# Mutating a nanobody against a phage replisome organizer

The target is a phage replisome organizer protein from Lactococcus lactis, or possibly one domain of it. The site spans helices and neighbouring loops, with aromatic side chains set among polar and charged ones.

Target sequence: MRGDKRREEERREDKKREEETENLFDNYFQIFSEFTKGIKPQPRIDAMHEFAELSPEQRSEAITGAKNYILWYQNSGNDIKFSKNAAVFLKDMIFIDYQEIPEEQSGYDPELGF

Starting nanobody (VHH) sequence: QVQLQESGGGLVQAGGSLRLSCKASGITSSILVATWYRQAPGKERELVALIYRSGSIDTVDSVKGRFTISRDNVQNTVYLEMNNLKPEDTAVYYCNARRPGTLVGYWGQGTQVTVSS

Co-folded model of the target and the binder:
């Protein structure tokens, strides 16, 4: 009897976490699909699989990193088709290096400290 | 100030191999992304390969399977190992490095690769 309430509450929490992950993934994936729209498709299933393997903190970092990566990539002058796709971006943990908003010209270099 | 020095170019027969090096100086941390470009006479500069700090790699189709980019973060050096070279690989090869918080990239002077048939 008491075990049934605990199992139902655990099932409800699992479904809520799954829905939150799916919502975050949709936001993440849209960033990439808009970036390459009309140029190359994004591998949604593979990207969702990689996103689900991330910790909750890493999922937030992936969204931030995706936005900053795309800004950085667009300013590189390289063809958009050679950008990382949404699945490889996660699998290779590239987002870790893109937590800061890139600046077009800066006299300040955080690695040099001035 | 970051400075890049390419080396390892030269004259080689078709089918041969070369290893290009790009040594970075003036860096206090790892290069975020390193890229090799090439420019053949009368042509625009083109992307060859790039390597991210994570170790993730992209290589253009024309050299895929023949060229390998790698990096040594201890020596701050990026390599391009070129195998099965063809006359169409003849070009000046340039190294470029970029940092995560800025769009400013650093270029080397280039190294000539000439592949004879």
């Amino acid at each position: 009897m008491r075990g049934d309430k605990r199992r139902e509450e655990e099932r409800r929490e699992d479904k809520k976490r799954e829905e939150e992950t799916e919502n975050l993934f949709d936001n993440y994936f849209q960033i990439f699909s808009e970036f390459t729209k009309g140029i190359k498709p994004q591998p949604r299933i593979d990207a969702m699989h990689e996103f689900a393997e991330l910790s909750p903190e890493q999922r937030s970092e992936a969204i931030t990193g995706a936005k900053n990566y795309i800004l950085w990539y667009q300013n590189s002058g390289n063809d958009i088709k050679f950008s990382k796709n949404a699945a490889v971006f996660l699998k290779d943990m590239i987002f870790i290096d893109y937590q800061e908003i890139p600046e077009e010209q800066s006299g300040y270099d955080p690695e040099l400290g001035f | 100030q970051v400075q890049l020095q390419e080396s390892g170019g030269g004259l080689v027969q078709a089918g041969g191999s070369l290893r290009l090096s790009c040594k970075a100086s003036g860096i206090t941390s790892s290069i975020l992304v390193a890229t090799w470009y090439r420019q053949a006479p009368g042509k625009e500069r083109e992307l060859v390969a790039l390597i991210y700090r994570s170790g993730s790699i992209d290589t253009v189709d024309s050299v895929k399977g023949r060229f390998t980019i790698s990096r040594d973060n201890v020596q701050n050096t990026v390599y391009l190992e070129m195998n099965n070279l063809k006359p169409e690989d003849t070009a000046v090869y340039y190294c470029n490095a970029r940092r995560p918080g800025t769009l400013v990239g650093y270029w080397g002077q280039g190294t000539q690769v000439t592949v004879s048939s």

All structures and binding changes here are computed predictions, not measurements. Numbering runs sequentially along each chain and follows no antibody scheme.

At the outset, the binder's CDR2 lies against target Y69, K84, D92, I94 and D97. CDR1 meets target W72, D97 and Y98, the framework reaches target N78 and F82, and CDR3 covers the target's W72 helix and its P102 to E104 stretch. Each round mutates the parent sequence, meaning the best design so far.

## Round 1: V104E

Relative to the starting sequence, V104E makes the nanobody a better predicted binder, and it is carried forward. This CDR3 position only grazes target E104, whether as valine or glutamate, while binder Y52 gains packing against target W72. Bringing like charges together would normally cost something, so the local contacts do not explain the gain.

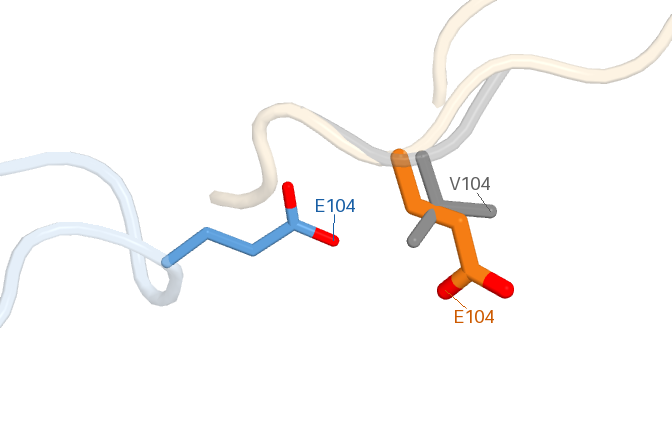
V104E beside target E104, with the old side chain in gray, the new one in orange and the target in blue. Each close-up shows one of several predicted models, with close polar atoms joined by dashes; the text follows the consensus of the predictions, so the two can differ.

## Round 2: D58H

Following D58H, the nanobody is predicted to bind far more weakly. In the parent sequence, D58 of CDR2 lies against target K84 and forms a salt bridge with it. The variant cannot be placed reliably on the target, plausibly because histidine offers that lysine no negative charge.

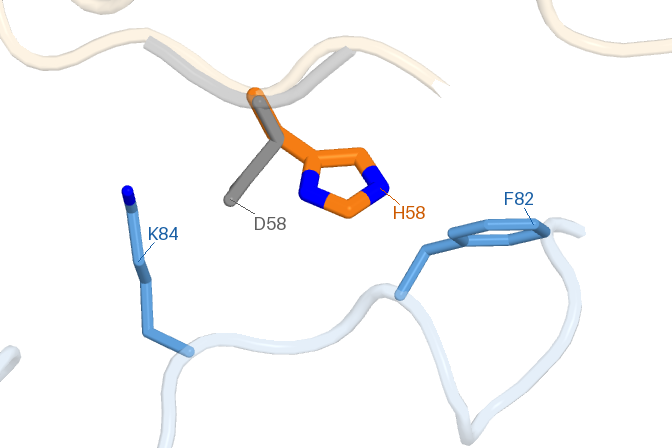
D58H laid onto the parent's pose, with target F82 and K84.

## Round 3: L103T

For L103T, the predicted verdict is a loss. The CDR3 leucine nestles among target W72, N75, P102 and E104, whereas threonine rests on target N75 and E103. Framework Y37 also loses its packing against target N78. A short, polar side chain probably cannot cover the nonpolar faces of the tryptophan and proline.

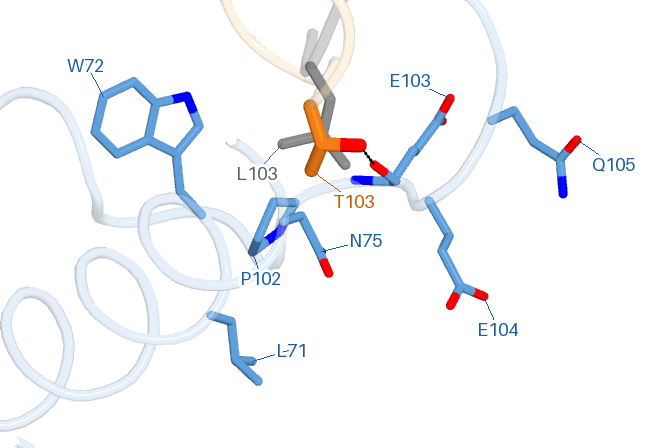
L103T among target L71, W72, N75 and P102 to Q105.

## Round 4: Y52A/L103W/E104D

On Y52A/L103W/E104D, the computed call is far worse, and no dependable binding mode emerges. Alanine removes the CDR2 tyrosine that hydrogen-bonds to target Y69 and lies against Y69, W72, K84 and I94. In CDR3, tryptophan adds bulk in the leucine's place and aspartate shortens a peripheral side chain. Losing the tyrosine is a plausible cause, but the effects cannot be separated.

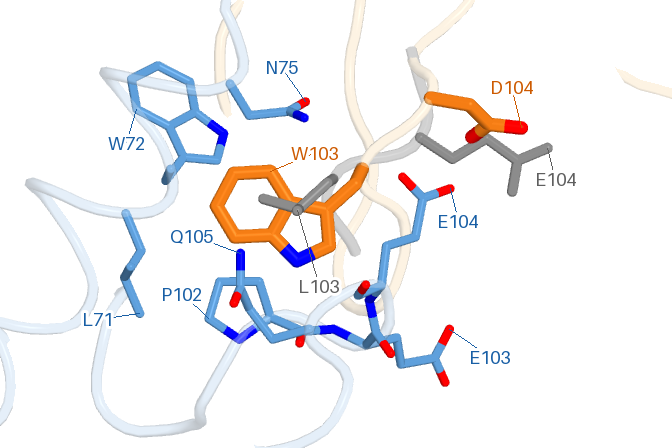
L103W and E104D laid onto the parent's pose, near target W72, N75, P102 and E104.

## Round 5: R98H

R98H is predicted to render the nanobody far more potent at binding, and it joins the parent sequence. The CDR3 arginine lies along target W72 and S76 and hydrogen-bonds to N75; histidine both packs against W72 and hydrogen-bonds to it. Nearby, binder T102 gains a hydrogen bond to target E104, and binder L103 picks up target L71 and a backbone hydrogen bond to N75, although binder Y52 lets go of W72. A compact ring may suit the tryptophan better and let the loop settle.

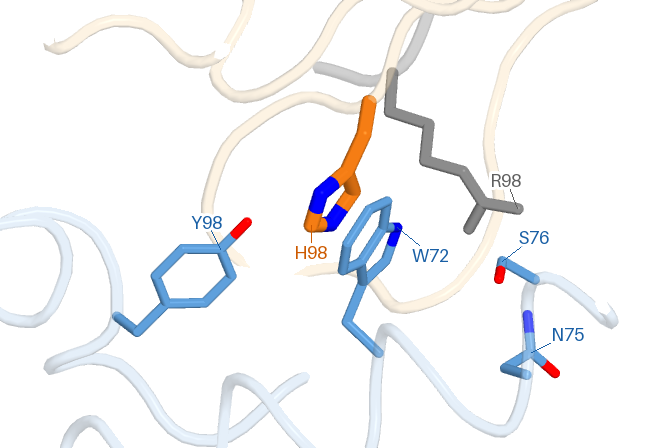
R98H with target W72, N75, S76 and Y98.

## Round 6: Y52F

Compared with the parent sequence, Y52F gives a far poorer predicted binder. The CDR2 ring still sits against target Y69, K84 and I94, and even reaches Y98, but the hydrogen bond to Y69 is gone. Framework L47 also slips off target F82. Since only a hydroxyl has been removed, its bond probably helps hold the nanobody in register.

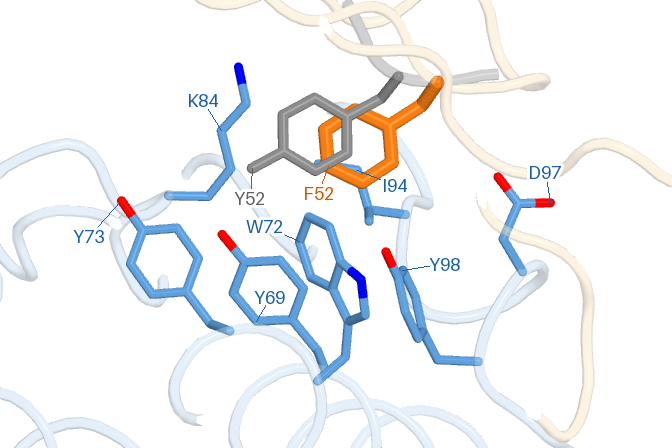
Y52F among target Y69, W72, K84, I94 and Y98.

## Round 7: I57L/D58F/G101P

After I57L/D58F/G101P, modelled binding is much weaker. In CDR2, L57 keeps the backbone hydrogen bond to target K84, but F58 trades the K84 salt bridge for packing against target F82. In CDR3, proline has no amide hydrogen to donate, and the glycine's main-chain bond with target E103 disappears. Binder T102 and L103 lose their hydrogen bonds to target E104, and framework L47 leaves F82. Either loop could account for the drop.

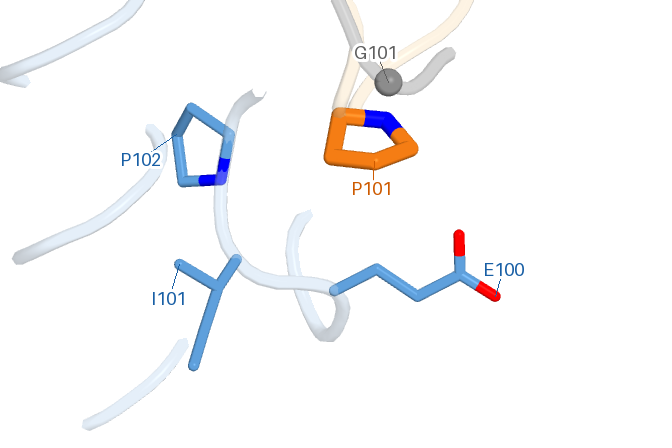
G101P beside target E100, I101 and P102.

## Round 8: L50V/S56G/G101P

The computed verdict on L50V/S56G/G101P is a large loss, with no trustworthy placement of the binder. In the parent's CDR2, L50 only brushes target W72 and N78, while S56 hydrogen-bonds to target K84 and D92. Glycine removes that serine's hydroxyl, and proline in CDR3 again replaces the glycine that pairs with target E103. Both are reasonable suspects, though neither is isolated here.

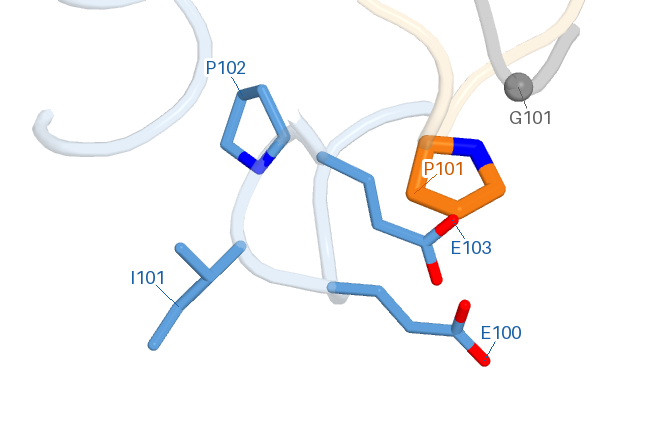
G101P with target E100, I101, P102 and E103.

## Round 9: H98L/P100N/L103Y

For H98L/P100N/L103Y, all in CDR3, the predicted call is far worse. Binder L98 still touches target W72 but cannot hydrogen-bond to it, and N100 merely skims target D97. Binder Y103 keeps much of the leucine's packing, but its backbone bonding shifts from target N75 and E104 to E103. Binder T102 and Y106 now reach target Q105, with T102 giving up its bond to target E104. The loop seems to sit less favorably, though no single mutation can be blamed.

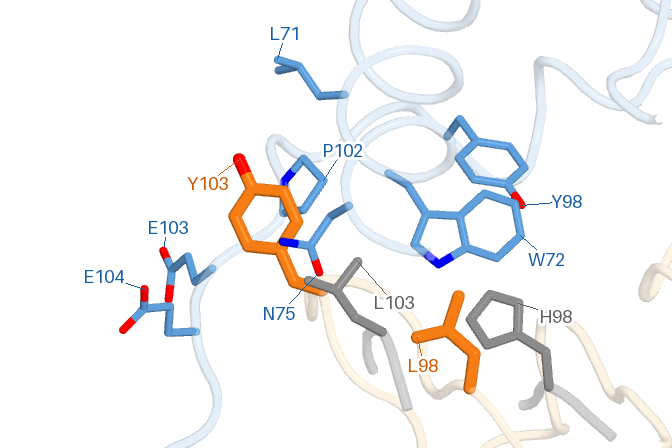
L103Y and H98L among target L71, W72, N75, Y98 and P102 to E104.

## Round 10: S56A

S56A is expected to leave the nanobody far less potent at binding than the parent sequence. Alanine preserves this CDR2 position's packing against target D92 and I94 but cannot make the serine's hydrogen bonds to K84 and D92. Binder L47 and D58 also lose packing against target F82 and K84, respectively. The hydroxyl appears to organize this charged patch by linking the lysine and the aspartate.

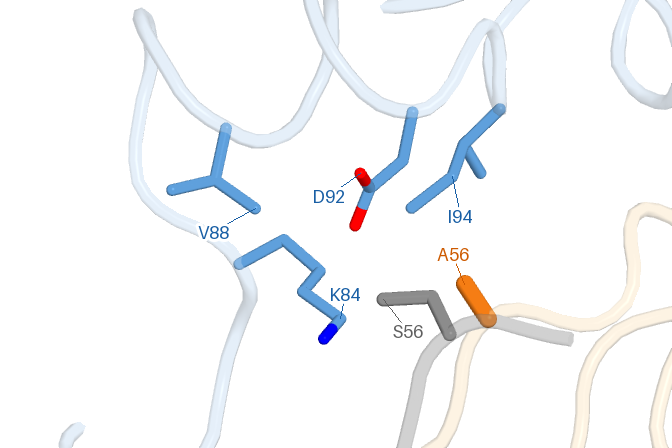
S56A with target K84, V88, D92 and I94.

## Round 11: S54T/P100R/T102S

Relative to the parent sequence, S54T/P100R/T102S makes a better predicted binder, and all three mutations are carried forward. In CDR2, T54 hydrogen-bonds to the backbone of target D92, which serine hardly reached. In CDR3, R100 replaces a loosely contacting proline, forming a salt bridge with target D97 and lying against target E100. Binder S102 keeps the hydrogen bond to target E104, and binder H98 gains one to target Y98. A positive charge should suit this acidic surface, but the credit belongs to the set.

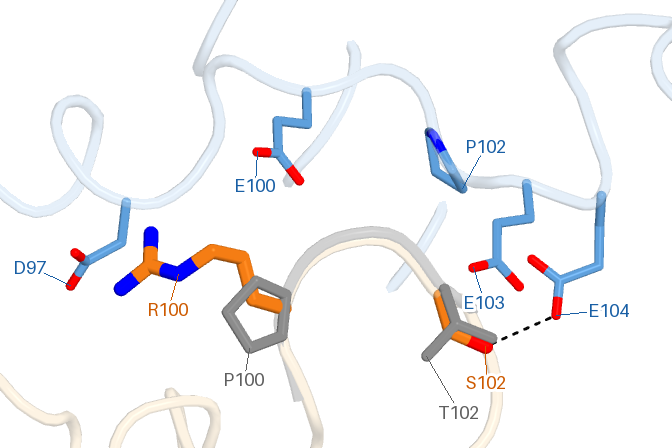
T102S and P100R with target D97, E100 and P102 to E104.

## Round 12: H98F

Following H98F, the nanobody is predicted to bind about as strongly as before, so histidine stays. Phenylalanine rests against target W72 and S76 without the hydrogen bond to target Y98. Binder R99 and R100 lose their salt bridges, while binder L103 gains a main-chain bond with target E103. The tie suggests that a flat ring against W72 matters more here than the histidine's hydrogen bonding.

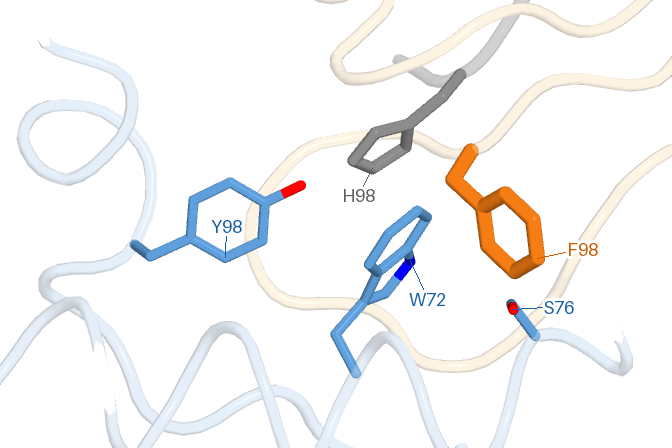
H98F with target W72, S76 and Y98.

## Round 13: L32V

For L32V, the computed verdict is neutral, and the parent sequence keeps leucine. This CDR1 residue touches target D97 and Y98, whereas the shorter valine reaches only D97. Binder H98 loses its hydrogen bond to target Y98, and binder S56 gains packing against target I94. These contacts with Y98 appear to be dispensable.

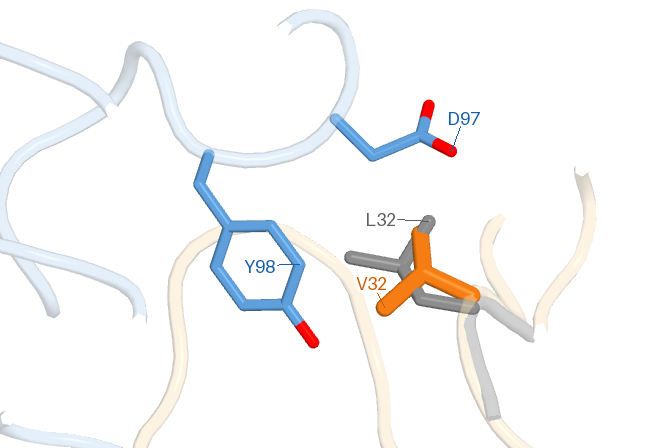
L32V beside target D97 and Y98.

## Round 14: Y52L

On Y52L, the predicted call is far worse. Leucine holds on to target K84 and I94 but neither packs against Y69 nor hydrogen-bonds to it. Binder T54 loses its bond to target D92, binder S56 its packing there, and binder H98 its bond to target Y98. Hydrophobic bulk alone seems insufficient to seat CDR2.

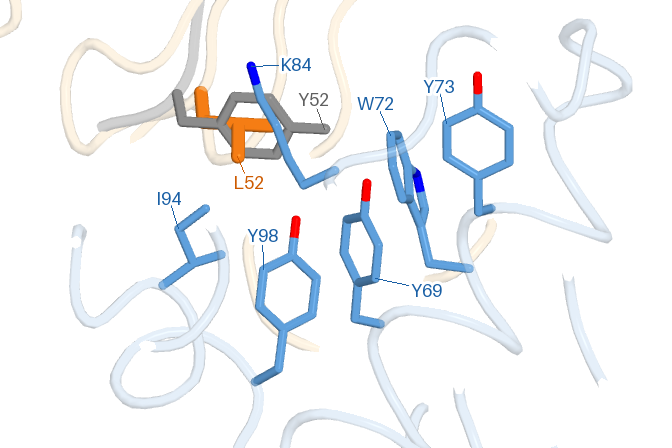
Y52L among target Y69, W72, Y73, K84, I94 and Y98.

## Round 15: A34T

A34T is expected to leave the nanobody about equally potent at binding, and it is not kept. Neither side chain at this CDR1 position makes a lasting contact with the target. CDR3 contacts nevertheless shift: binder L103 moves from target W72 to E103, while binder R99 and S102 lose their polar links to target E103 and E104. These indirect changes may offset one another.

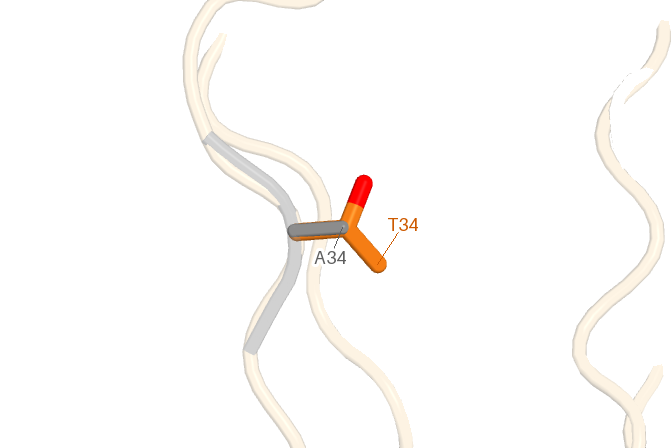
A34T with the old binder laid onto the new pose and no target residue close enough to draw.

## Round 16: L32S/R53K/S56L

Set against the parent sequence, L32S/R53K/S56L makes a far poorer predicted binder, whose position on the target is uncertain. In CDR1, serine removes the leucine that rests on target D97 and Y98. In CDR2, lysine keeps the charge but not the shape of the arginine paired with target D97, and leucine replaces the serine bonded to target K84 and D92. Given round 10, losing that hydroxyl could be enough, though the other mutations may contribute.

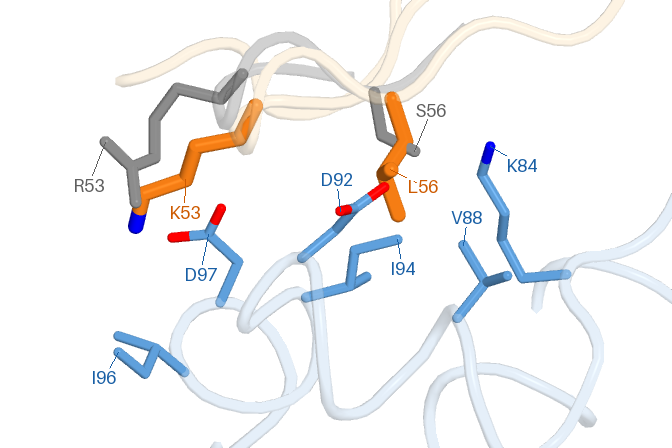
S56L and R53K laid onto the parent's pose, near target K84, D92, I94 and D97.

## Round 17: D58R

With D58R, modelled binding is much weaker, and no convincing complex forms. The mutation replaces CDR2's salt bridge partner for target K84 with a long, positive side chain that would likely repel it. Histidine also fares badly here, so the shared cause is probably the missing carboxylate.

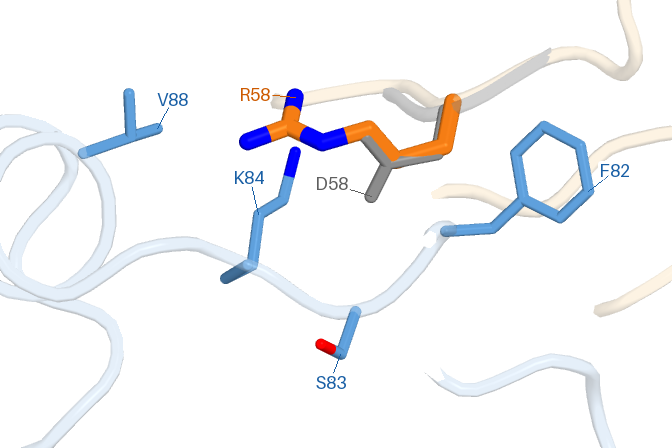
D58R laid onto the parent's pose, with target F82, S83, K84 and V88.

## Round 18: Y52W

The predicted verdict on Y52W is a large loss. Tryptophan lies against target Y69, K84 and I94 as tyrosine does, but makes no hydrogen bond to Y69. CDR3 contacts shift as they do in the neutral round 15, which points to the missing bond, perhaps with the added bulk, as the likelier cause.

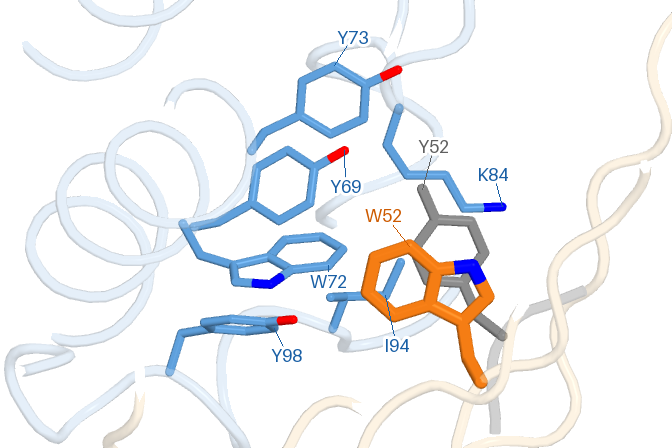
Y52W among target Y69, W72, Y73, K84, I94 and Y98.

## The best design and what the target favors

The best design comes from round 11 and carries S54T/R98H/P100R/T102S/V104E. It is predicted to bind far better than the starting nanobody, with a confidently modelled interface.

Final sequence: QVQLQESGGGLVQAGGSLRLSCKASGITSSILVATWYRQAPGKERELVALIYRTGSIDTVDSVKGRFTISRDNVQNTVYLEMNNLKPEDTAVYYCNAHRRGSLEGYWGQGTQVTVSS

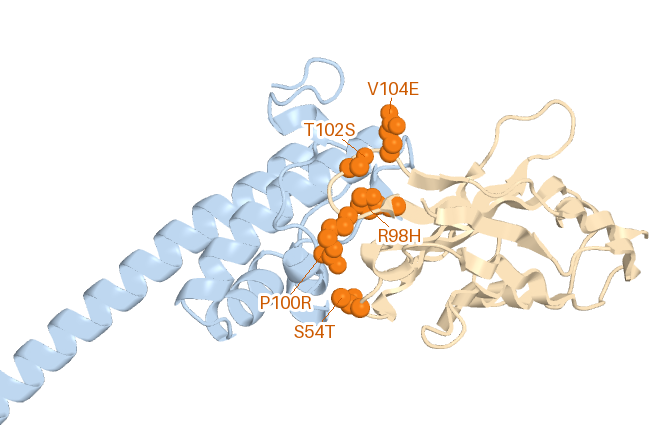
The whole final complex, with the target in pale blue, the binder in pale orange and side chains that differ from the start as orange spheres.

The predictions favor a precise polar anchor in CDR2: tyrosine at 52 to hydrogen-bond with target Y69, serine at 56 to link target K84 and D92, and aspartate at 58 to pair with K84. Every substitution tried alone at these positions is a large predicted loss, even where the packing survives.

In CDR3, they favor a compact aromatic ring at 98, histidine or phenylalanine, against target W72, and leucine at 103 between the target's W72 helix and P102. Glycine at binder 101 keeps a backbone pairing with target E103. Arginines at binder 53, 99 and 100 complement target D97 and E103, although the benefit of R100 is seen only together with T54 and S102. Glutamate is preferred over valine at binder 104 for no evident structural reason, while CDR1 tolerates valine at 32 or threonine at 34.

On these predictions, the changes to avoid in the binder are removing the hydroxyl at 52 or 56, giving up the negative charge at 58, and shrinking 103 to threonine. Proline at 101 and large aromatics at 103 also deserve caution, though they lose only in combination with other mutations.